Substitutions in a minibinder against 7,8-dihydroneopterin aldolase

Target, 7,8-dihydroneopterin aldolase from Pseudomonadota: MRTSISIQGLQLFGHHGLYEEERRLGQRFLFDVRCHLAEVRSHRDDRLERSIGYDRLADDVARISGARKFQTVEALAEDIARGLLGAYPPIASVEVGVSKACPPMAHVLQAARVEIAMSRDEL

Starting minibinder, 63 residues: QNYFDYLFNYVIAKAKQFGMKPLFKEVVREHLRDVLEEAKKNGEDNEEVAEEFIKYLKERVGQ

Predicted structure:
Amino acid sequence: MRTSISIQGLQLFGHHGLYEEERRLGQRFLFDVRCHLAEVRSHRDDRLERSIGYDRLADDVARISGARKFQTVEALAEDIARGLLGAYPPIASVEVGVSKACPPMAHVLQAARVEIAMSRDEL
Amino acid sequence: QNYFDYLFNYVIAKAKQFGMKPLFKEVVREHLRDVLEEAKKNGEDNEEVAEEFIKYLKERVGQ
């Protein structure tokens, strides 16, 4: 049985970006996370220790994003992926999406987005 | 009479002077609102933050 747990559209204010003023002033980011859990035969034992809570997942993303200022969204997304894999043994692989809500000014965009996928054996 | 609208209009007036495209107006509104809300939490001066934001815009839309 394949199980995934996700949070989508988590909005966090962050100080990431290539421009120094961008890191100083900050901006709103959107985070999507999908955790692919280790395969199990059943969820009928109804216990959380084989899974992860949505609120803790969101709190961990917030903690990781707030701990450092990154110049690239790719580095931020990788740091989140590594942090979640390290924090939750049940996760076999994770997908992380990070979007800037206020994208580059040279063109009018709805969002600029990076997506990564990382498996536990890539740690 | 809204203080945010006052600062936003000030920012837009300055951005027009260095050629910001009108299509960015709503993106700038959302971004400035978020920045000022965060700055308020940190006890920062709104006018000083608005000036830093104008500098940022000039870096992004200059040329």

The site comprises a helical stretch of the target (E21, E22, R24, L25) with nearby Y19, strand residues F13, Q27 and R28, and a largely nonpolar loop from C102 to V108. The binder meets it with helices 2 and 3 and the loop preceding helix 2. All structures and binding changes here come from computational prediction, and none is measured. Each trial is compared with the parent sequence, meaning the best design up to that point.

Trial 1 makes E30Q and H31M in binder helix 2. E30 grazes target R28, while H31 contacts Q27 and C102 and hydrogen-bonds to the G26 backbone. Predicted binding is about the same, so the parent sequence stays. M31 trades these contacts for target P103, and binder K21 gains a hydrogen bond to the A106 backbone. Gains and losses may roughly cancel.

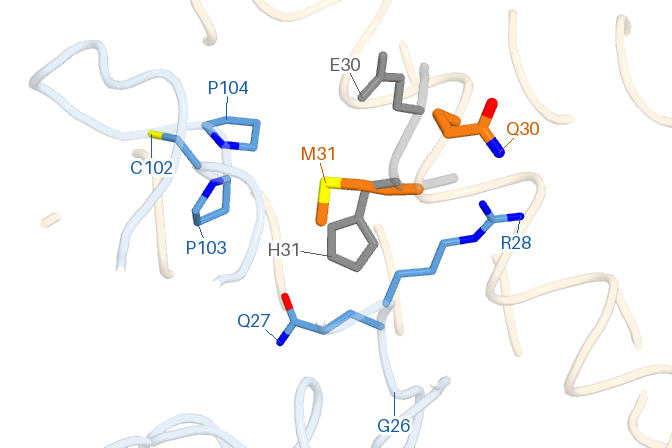
H31M and E30Q near target G26, Q27, R28, C102 and P103, with old side chains gray, new ones orange and target residues blue. Each close-up shows one of several predicted models, with close polar atoms joined by dashes; the text follows the consensus of the predictions, so the two can differ.

Trial 2 combines E38L in helix 2 with V61Y in helix 3, replacing residues that touch target F13 and M105, respectively. The variant is a poorer predicted binder. It cannot be placed reliably on the target, so contacts offer no explanation.

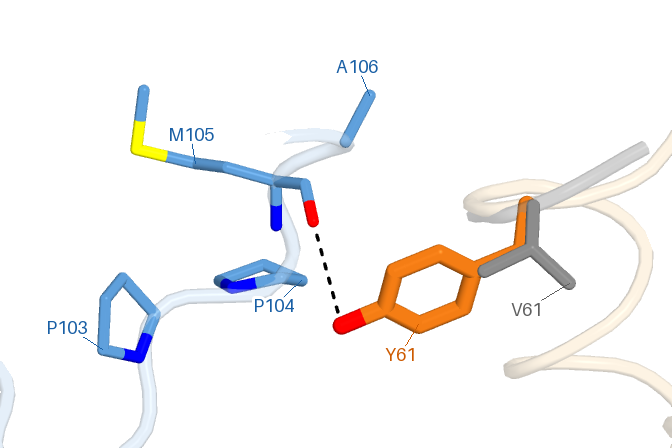
V61Y beside target residues P103 to A106.

Trial 3 introduces F24Y and H31Y. Binder loop residue F24 lies along target M105 to V108, and H31 meets G26, Q27 and C102. There is little change in predicted binding, and neither substitution is kept. Y24 retains H107 and V108 and hydrogen-bonds to the H107 backbone, while Y31 touches Q27, C102 and P104. Both positions seem to accommodate another aromatic ring.

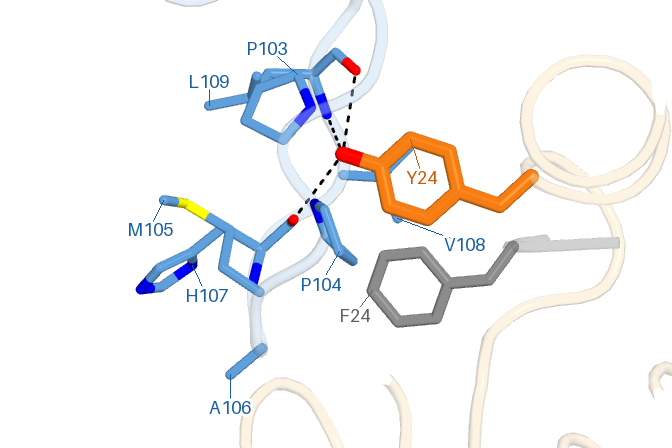
F24Y beside target residues P103 to L109.

Trial 4 pairs F24H, at the same M105 to V108 contact, with E30A, which removes a marginal approach to target R28. The variant is predicted to bind about as well as the parent sequence, which stays. H24 touches V108 and hydrogen-bonds to the M105 backbone, perhaps offsetting the lost nonpolar contact. A30 has no consistent partner.

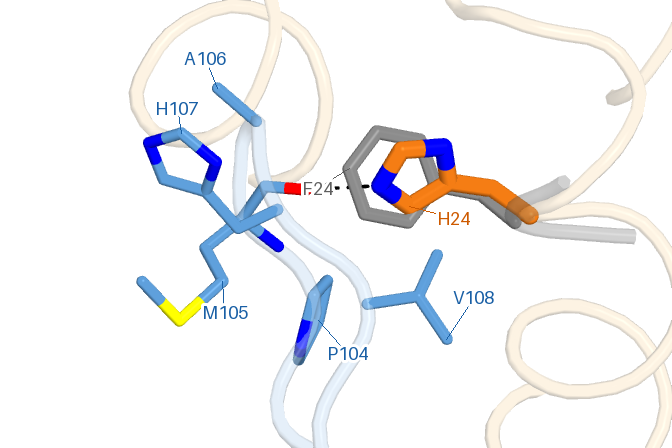
F24H with target residues P104 to V108.

Trial 5 combines F24H with E59K in helix 3. F24 lies against the target loop, and E59 sits near the like-charged target E21. This variant is a far better predicted binder and becomes the parent sequence. K59 forms a salt bridge with E21 and rests against Y19, while H24 touches A106 and V108 and makes a backbone-to-backbone hydrogen bond with M105. Because F24H brings no gain alongside E30A, turning repulsion into attraction at position 59 is the likelier cause, although E59K is not tested alone.

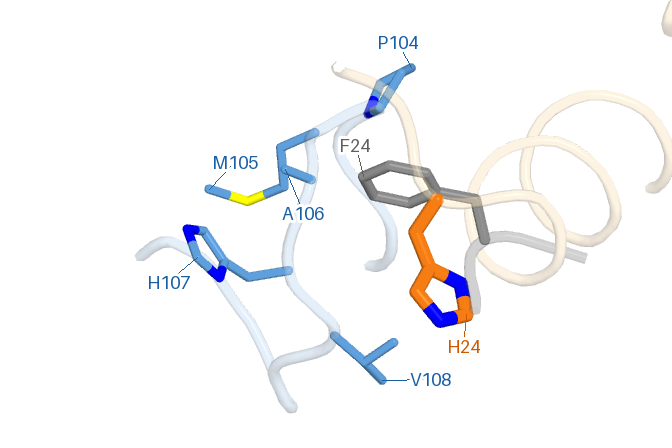
F24H near target M105, A106 and V108.

Trial 6 makes D34R in helix 2 and E52Y in helix 3. D34 forms a salt bridge with target R28; E52 forms one with R24 and also touches E21 and L25. The variant is predicted to bind worse. R34 contacts F13 instead, and Y52 keeps the same neighbors without the charge pairing. Losing the bridges, and placing a positive charge near R28, may account for the decline.

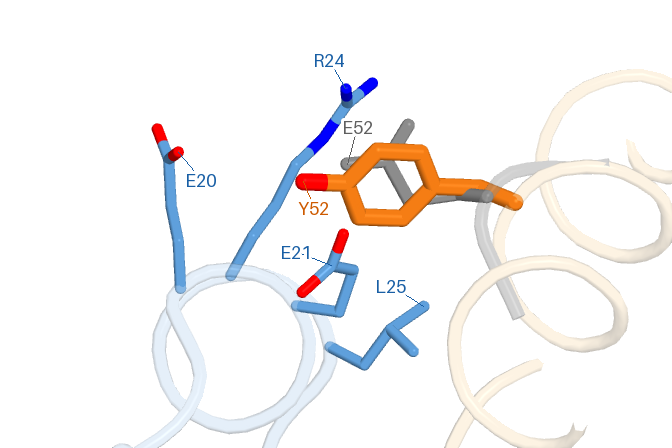
E52Y among target E20, E21, R24 and L25.

Trial 7 introduces E52N and K59N, replacing the salt-bridge partners of target R24 and E21. A far poorer predicted binder results. N52 only skims R24 and L25, and N59 has no lasting contact. Asparagine is uncharged and probably too short and polar to cover this part of the target.

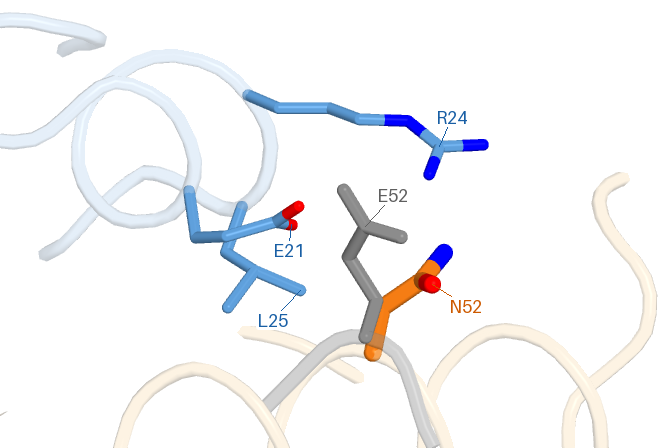
E52N opposite target E21, R24 and L25.

Trial 8 makes L23F in the binder loop and Y56W in helix 3. L23 touches target M105, while Y56 lies among Y19, E22 and P104 and hydrogen-bonds to E22. The pair is predicted to bind far worse. F23 contacts V108 instead; W56 keeps its neighbors and adds E21 but loses the hydrogen bond. Binder H31 also loses its bond to the C102 backbone, suggesting that the larger rings disturb the fit.

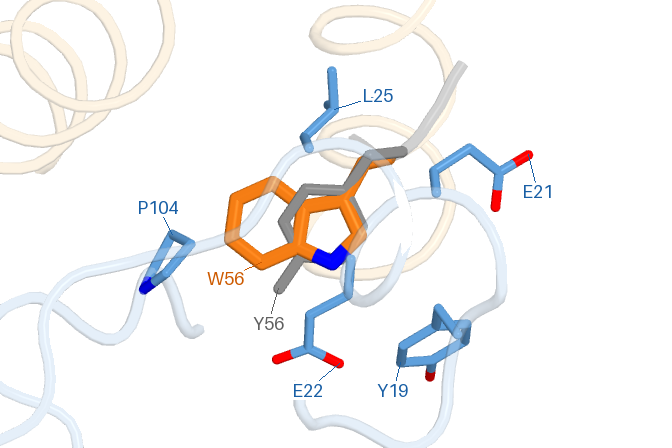
Y56W among target Y19, E21, E22, L25 and P104.

Trial 9 places D34L and E38Y in helix 2, where D34 pairs with target R28 and E38 rests against F13. The result is a poorer predicted binder. Y38 keeps F13 and adds a hydrogen bond to target H15, while L34 touches R28 without a salt bridge. Binder E30 takes over that pairing, but losing D34, along with some contacts at the target loop, may outweigh the additions.

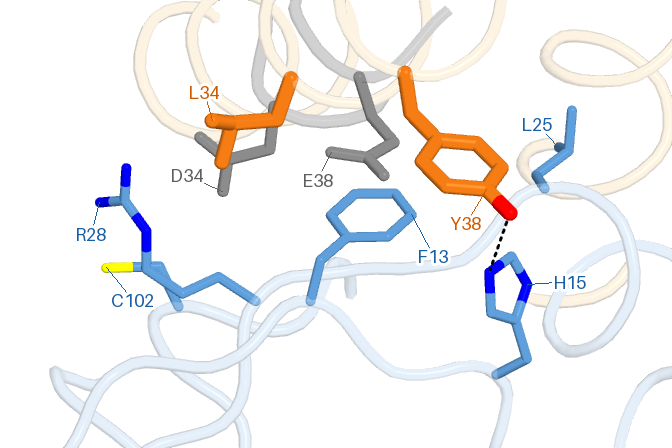
E38Y and D34L near target F13, H15, L25 and R28.

Trial 10 makes Y56N and K59S. Both original residues touch target Y19, with Y56 hydrogen-bonded to E22 and K59 bridged to E21. This variant is predicted to bind far worse. N56 contacts E21 and L25 instead, and S59 has no stable partner. The short side chains apparently cannot sustain this cluster of interactions.

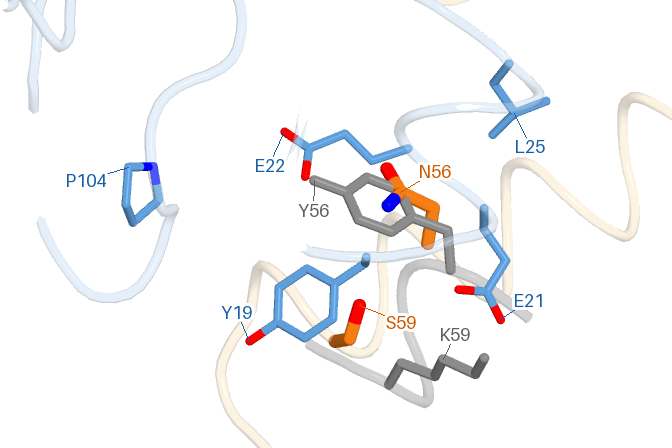
Y56N and K59S near target Y19, E21, E22, L25 and P104.

Trial 11 introduces V49F and K55G in helix 3, at residues that only brush target L25 and E21, respectively. The variant is a poorer predicted binder. F49 makes fuller contact with L25, and G55 makes none that persists. The contacts explain little, though glycine may destabilize the helix.

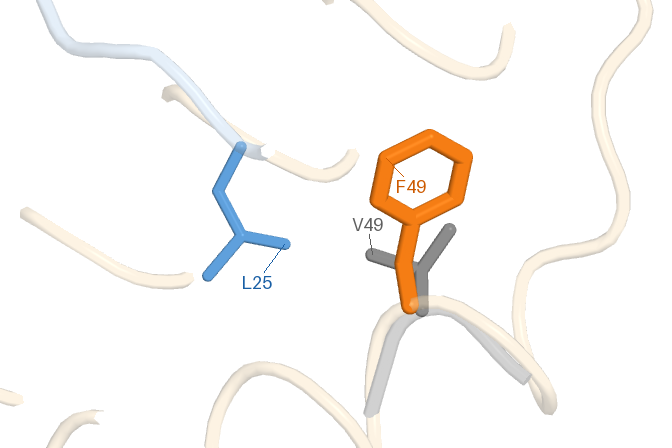
V49F beside target L25.

Trial 12 combines D5E, at a helix 1 position with no regular target contact, with L23M, at the leucine touching target M105. The pair is predicted to bind worse. E5 remains uninvolved and M23 contacts V108, while the bond from binder H31 to C102 is lost. A shifted fit along the target loop is a plausible cause.

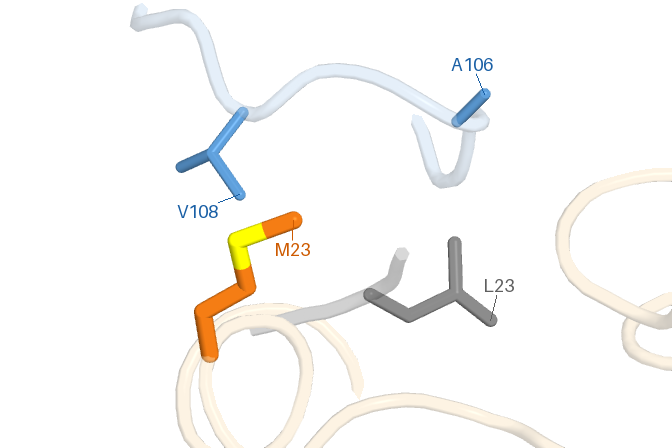
L23M near target A106 and V108, with the old binder overlaid on the new pose.

Trial 13 makes E38H and E52V. E38 touches target F13, and E52 bridges to R24 while lying against L25 and the like-charged E21. The variant is a better predicted binder, and both substitutions enter the parent sequence. H38 keeps F13, and V52 keeps E21 and L25. A compact nonpolar residue may relieve enough repulsion to repay the lost salt bridge, although H38 could also contribute.

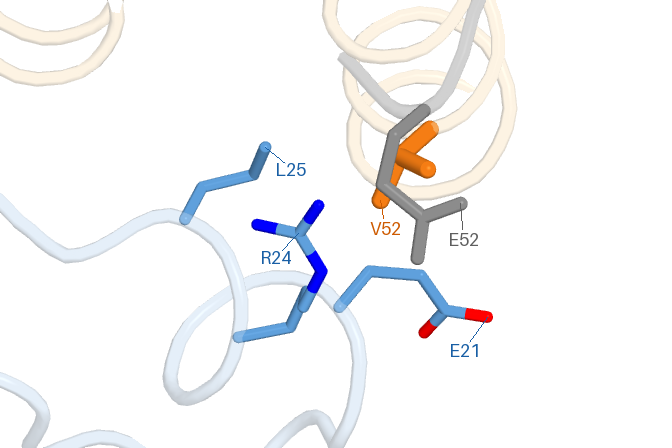
E52V opposite target E21, R24 and L25.

Trial 14 pairs Q1G, at the binder's noncontacting N terminus, with P22E, at a loop residue whose backbone hydrogen-bonds to that of target A106. The variant is predicted to bind better and becomes the parent sequence. G1 stays off the interface, and binder E22 keeps the same backbone bond. Binder R60 regains a P104 contact lost in the previous trial, and L23 leaves M105. These small changes do not clearly explain the gain.

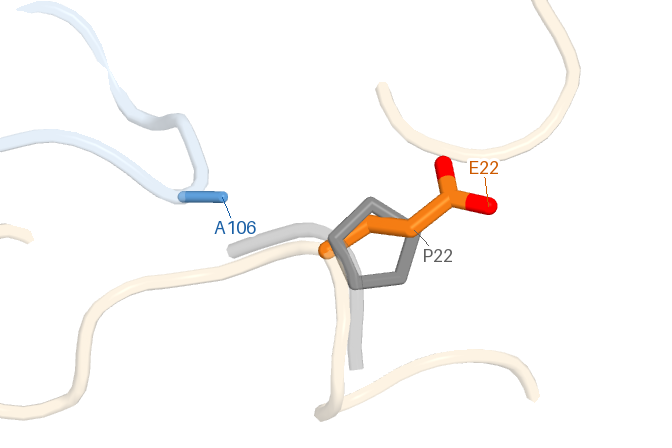
P22E beside target A106.

Trial 15 introduces H24N and H38D. H24 bonds backbone to backbone with target M105 and touches A106 and V108, while H38 rests against F13. The outcome is a far poorer predicted binder. N24 bonds to the P104 backbone instead and lacks the ring's contacts; D38 keeps F13 and hydrogen-bonds to H15. The altered alignment of the loops may cost more than the new bond supplies.

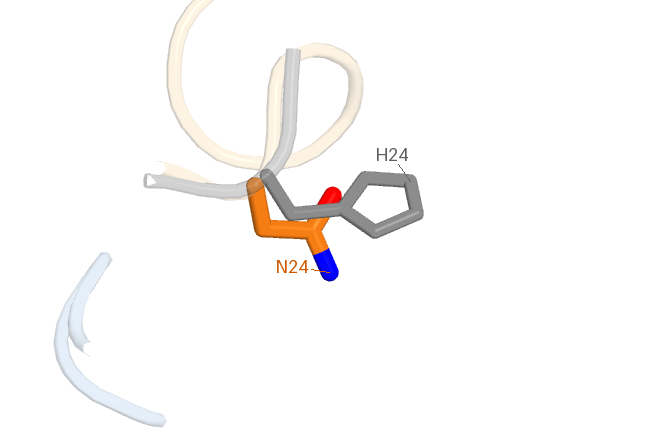
H24N with the old binder overlaid on the new pose and no target residue near enough to be shown.

Trial 16 makes H31E and V49A. H31 touches target Q27 and P104 and hydrogen-bonds to the C102 backbone, whereas V49 grazes L25. The pair is predicted to bind far worse. E31 retains only P104, and A49 remains marginal. Position 31 is the likelier cause, since glutamate puts a charge beside the nonpolar loop and cannot donate a hydrogen bond to a backbone carbonyl.

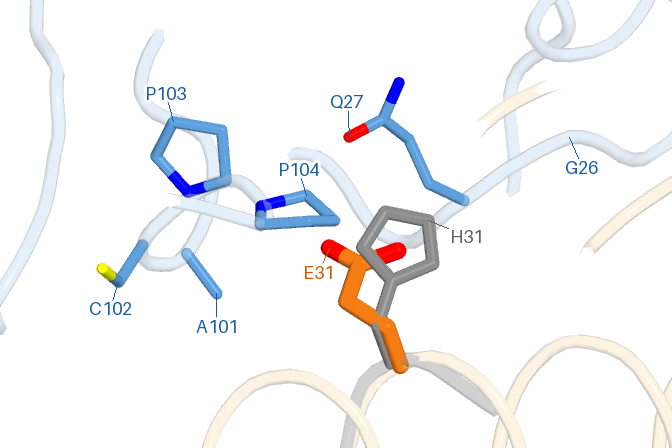
H31E near target G26, Q27, C102 and P104.

Trial 17 places V52M and R60Y in helix 3. In the parent sequence, V52 touches target E21, R24 and L25, and R60 lies against Y19 and P104, hydrogen-bonding to the P104 backbone. The variant is a far poorer predicted binder. Both new residues keep these neighbors, but Y60 lacks the hydrogen bond, and binder E22 loses its bond to A106. Arginine's reach and donor groups may help hold the target loop, though the longer M52 could share the blame.

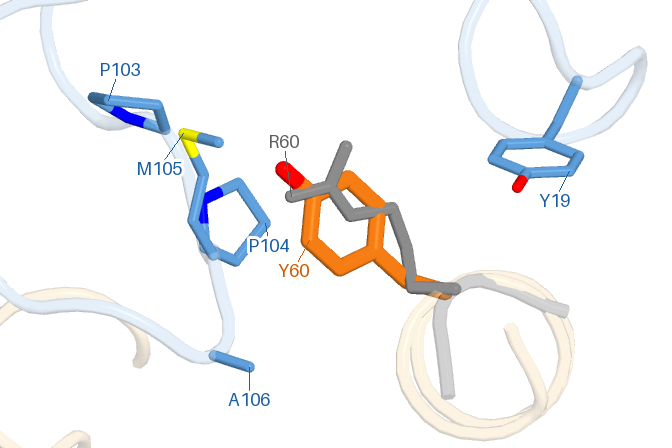
R60Y near target Y19 and P103 to A106.

Trial 18 makes E22N and L23I in the binder loop, where E22 bonds to the backbone of target A106 and L23 touches P104. This variant is predicted to bind worse. N22 keeps the backbone bond and I23 adds M105, but binder H24 loses contact with A106. The contacts give no clear reason; the branched isoleucine may subtly reshape the loop.

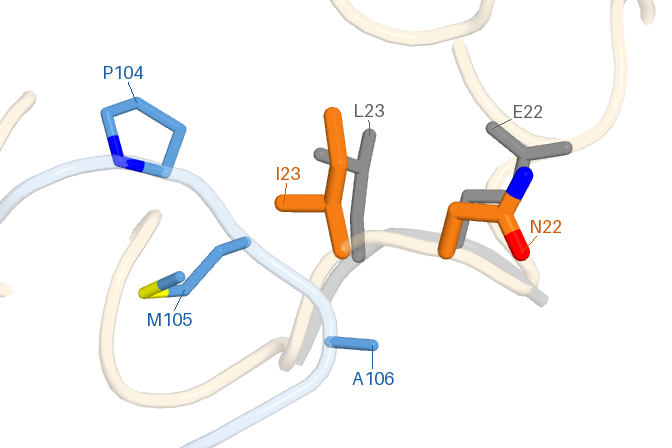
L23I and E22N beside target P104, M105 and A106.

The best design is that of trial 14, which carries Q1G, P22E, F24H, E38H, E52V and E59K. It is a far better predicted binder than the starting design, and its interface is modelled with confidence.

Final sequence: GNYFDYLFNYVIAKAKQFGMKELHKEVVREHLRDVLEHAKKNGEDNEEVAEVFIKYLKKRVGQ

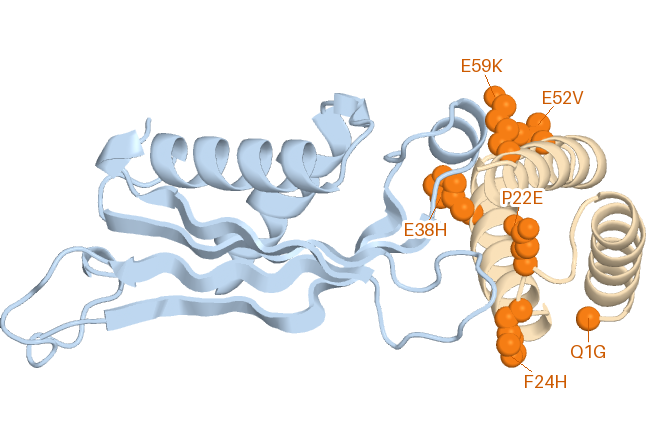
The final complex, with the target pale blue, the binder pale orange and side chains that differ from the start as orange spheres.

Because substitutions come in pairs, preferences at single positions are inferences. On binder helix 3, the predictions favor lysine at 59 to pair with target E21, tyrosine at 56 to hydrogen-bond to target E22, and arginine at 60 to reach the P104 backbone, all gathered around target Y19. They also favor a compact nonpolar residue such as valine at 52, which joins binder V35 and F53 against target L25.

On helix 2, the favored arrangement has aspartate at 34 opposite target R28, histidine at 38 against F13, and an uncharged residue at 31, where histidine bonds to the C102 backbone and methionine and tyrosine appear tolerated in the starting design. The binder loop meets target M105 and A106 through backbone hydrogen bonds and fares best with glutamate at 22, leucine at 23 and a ring at 24 against V108. The predictions argue against acidic residues at 31 or 59, short polar replacements at 24, 52, 56 or 59, glycine at 55, and bulkier side chains that give up an existing hydrogen bond or salt bridge.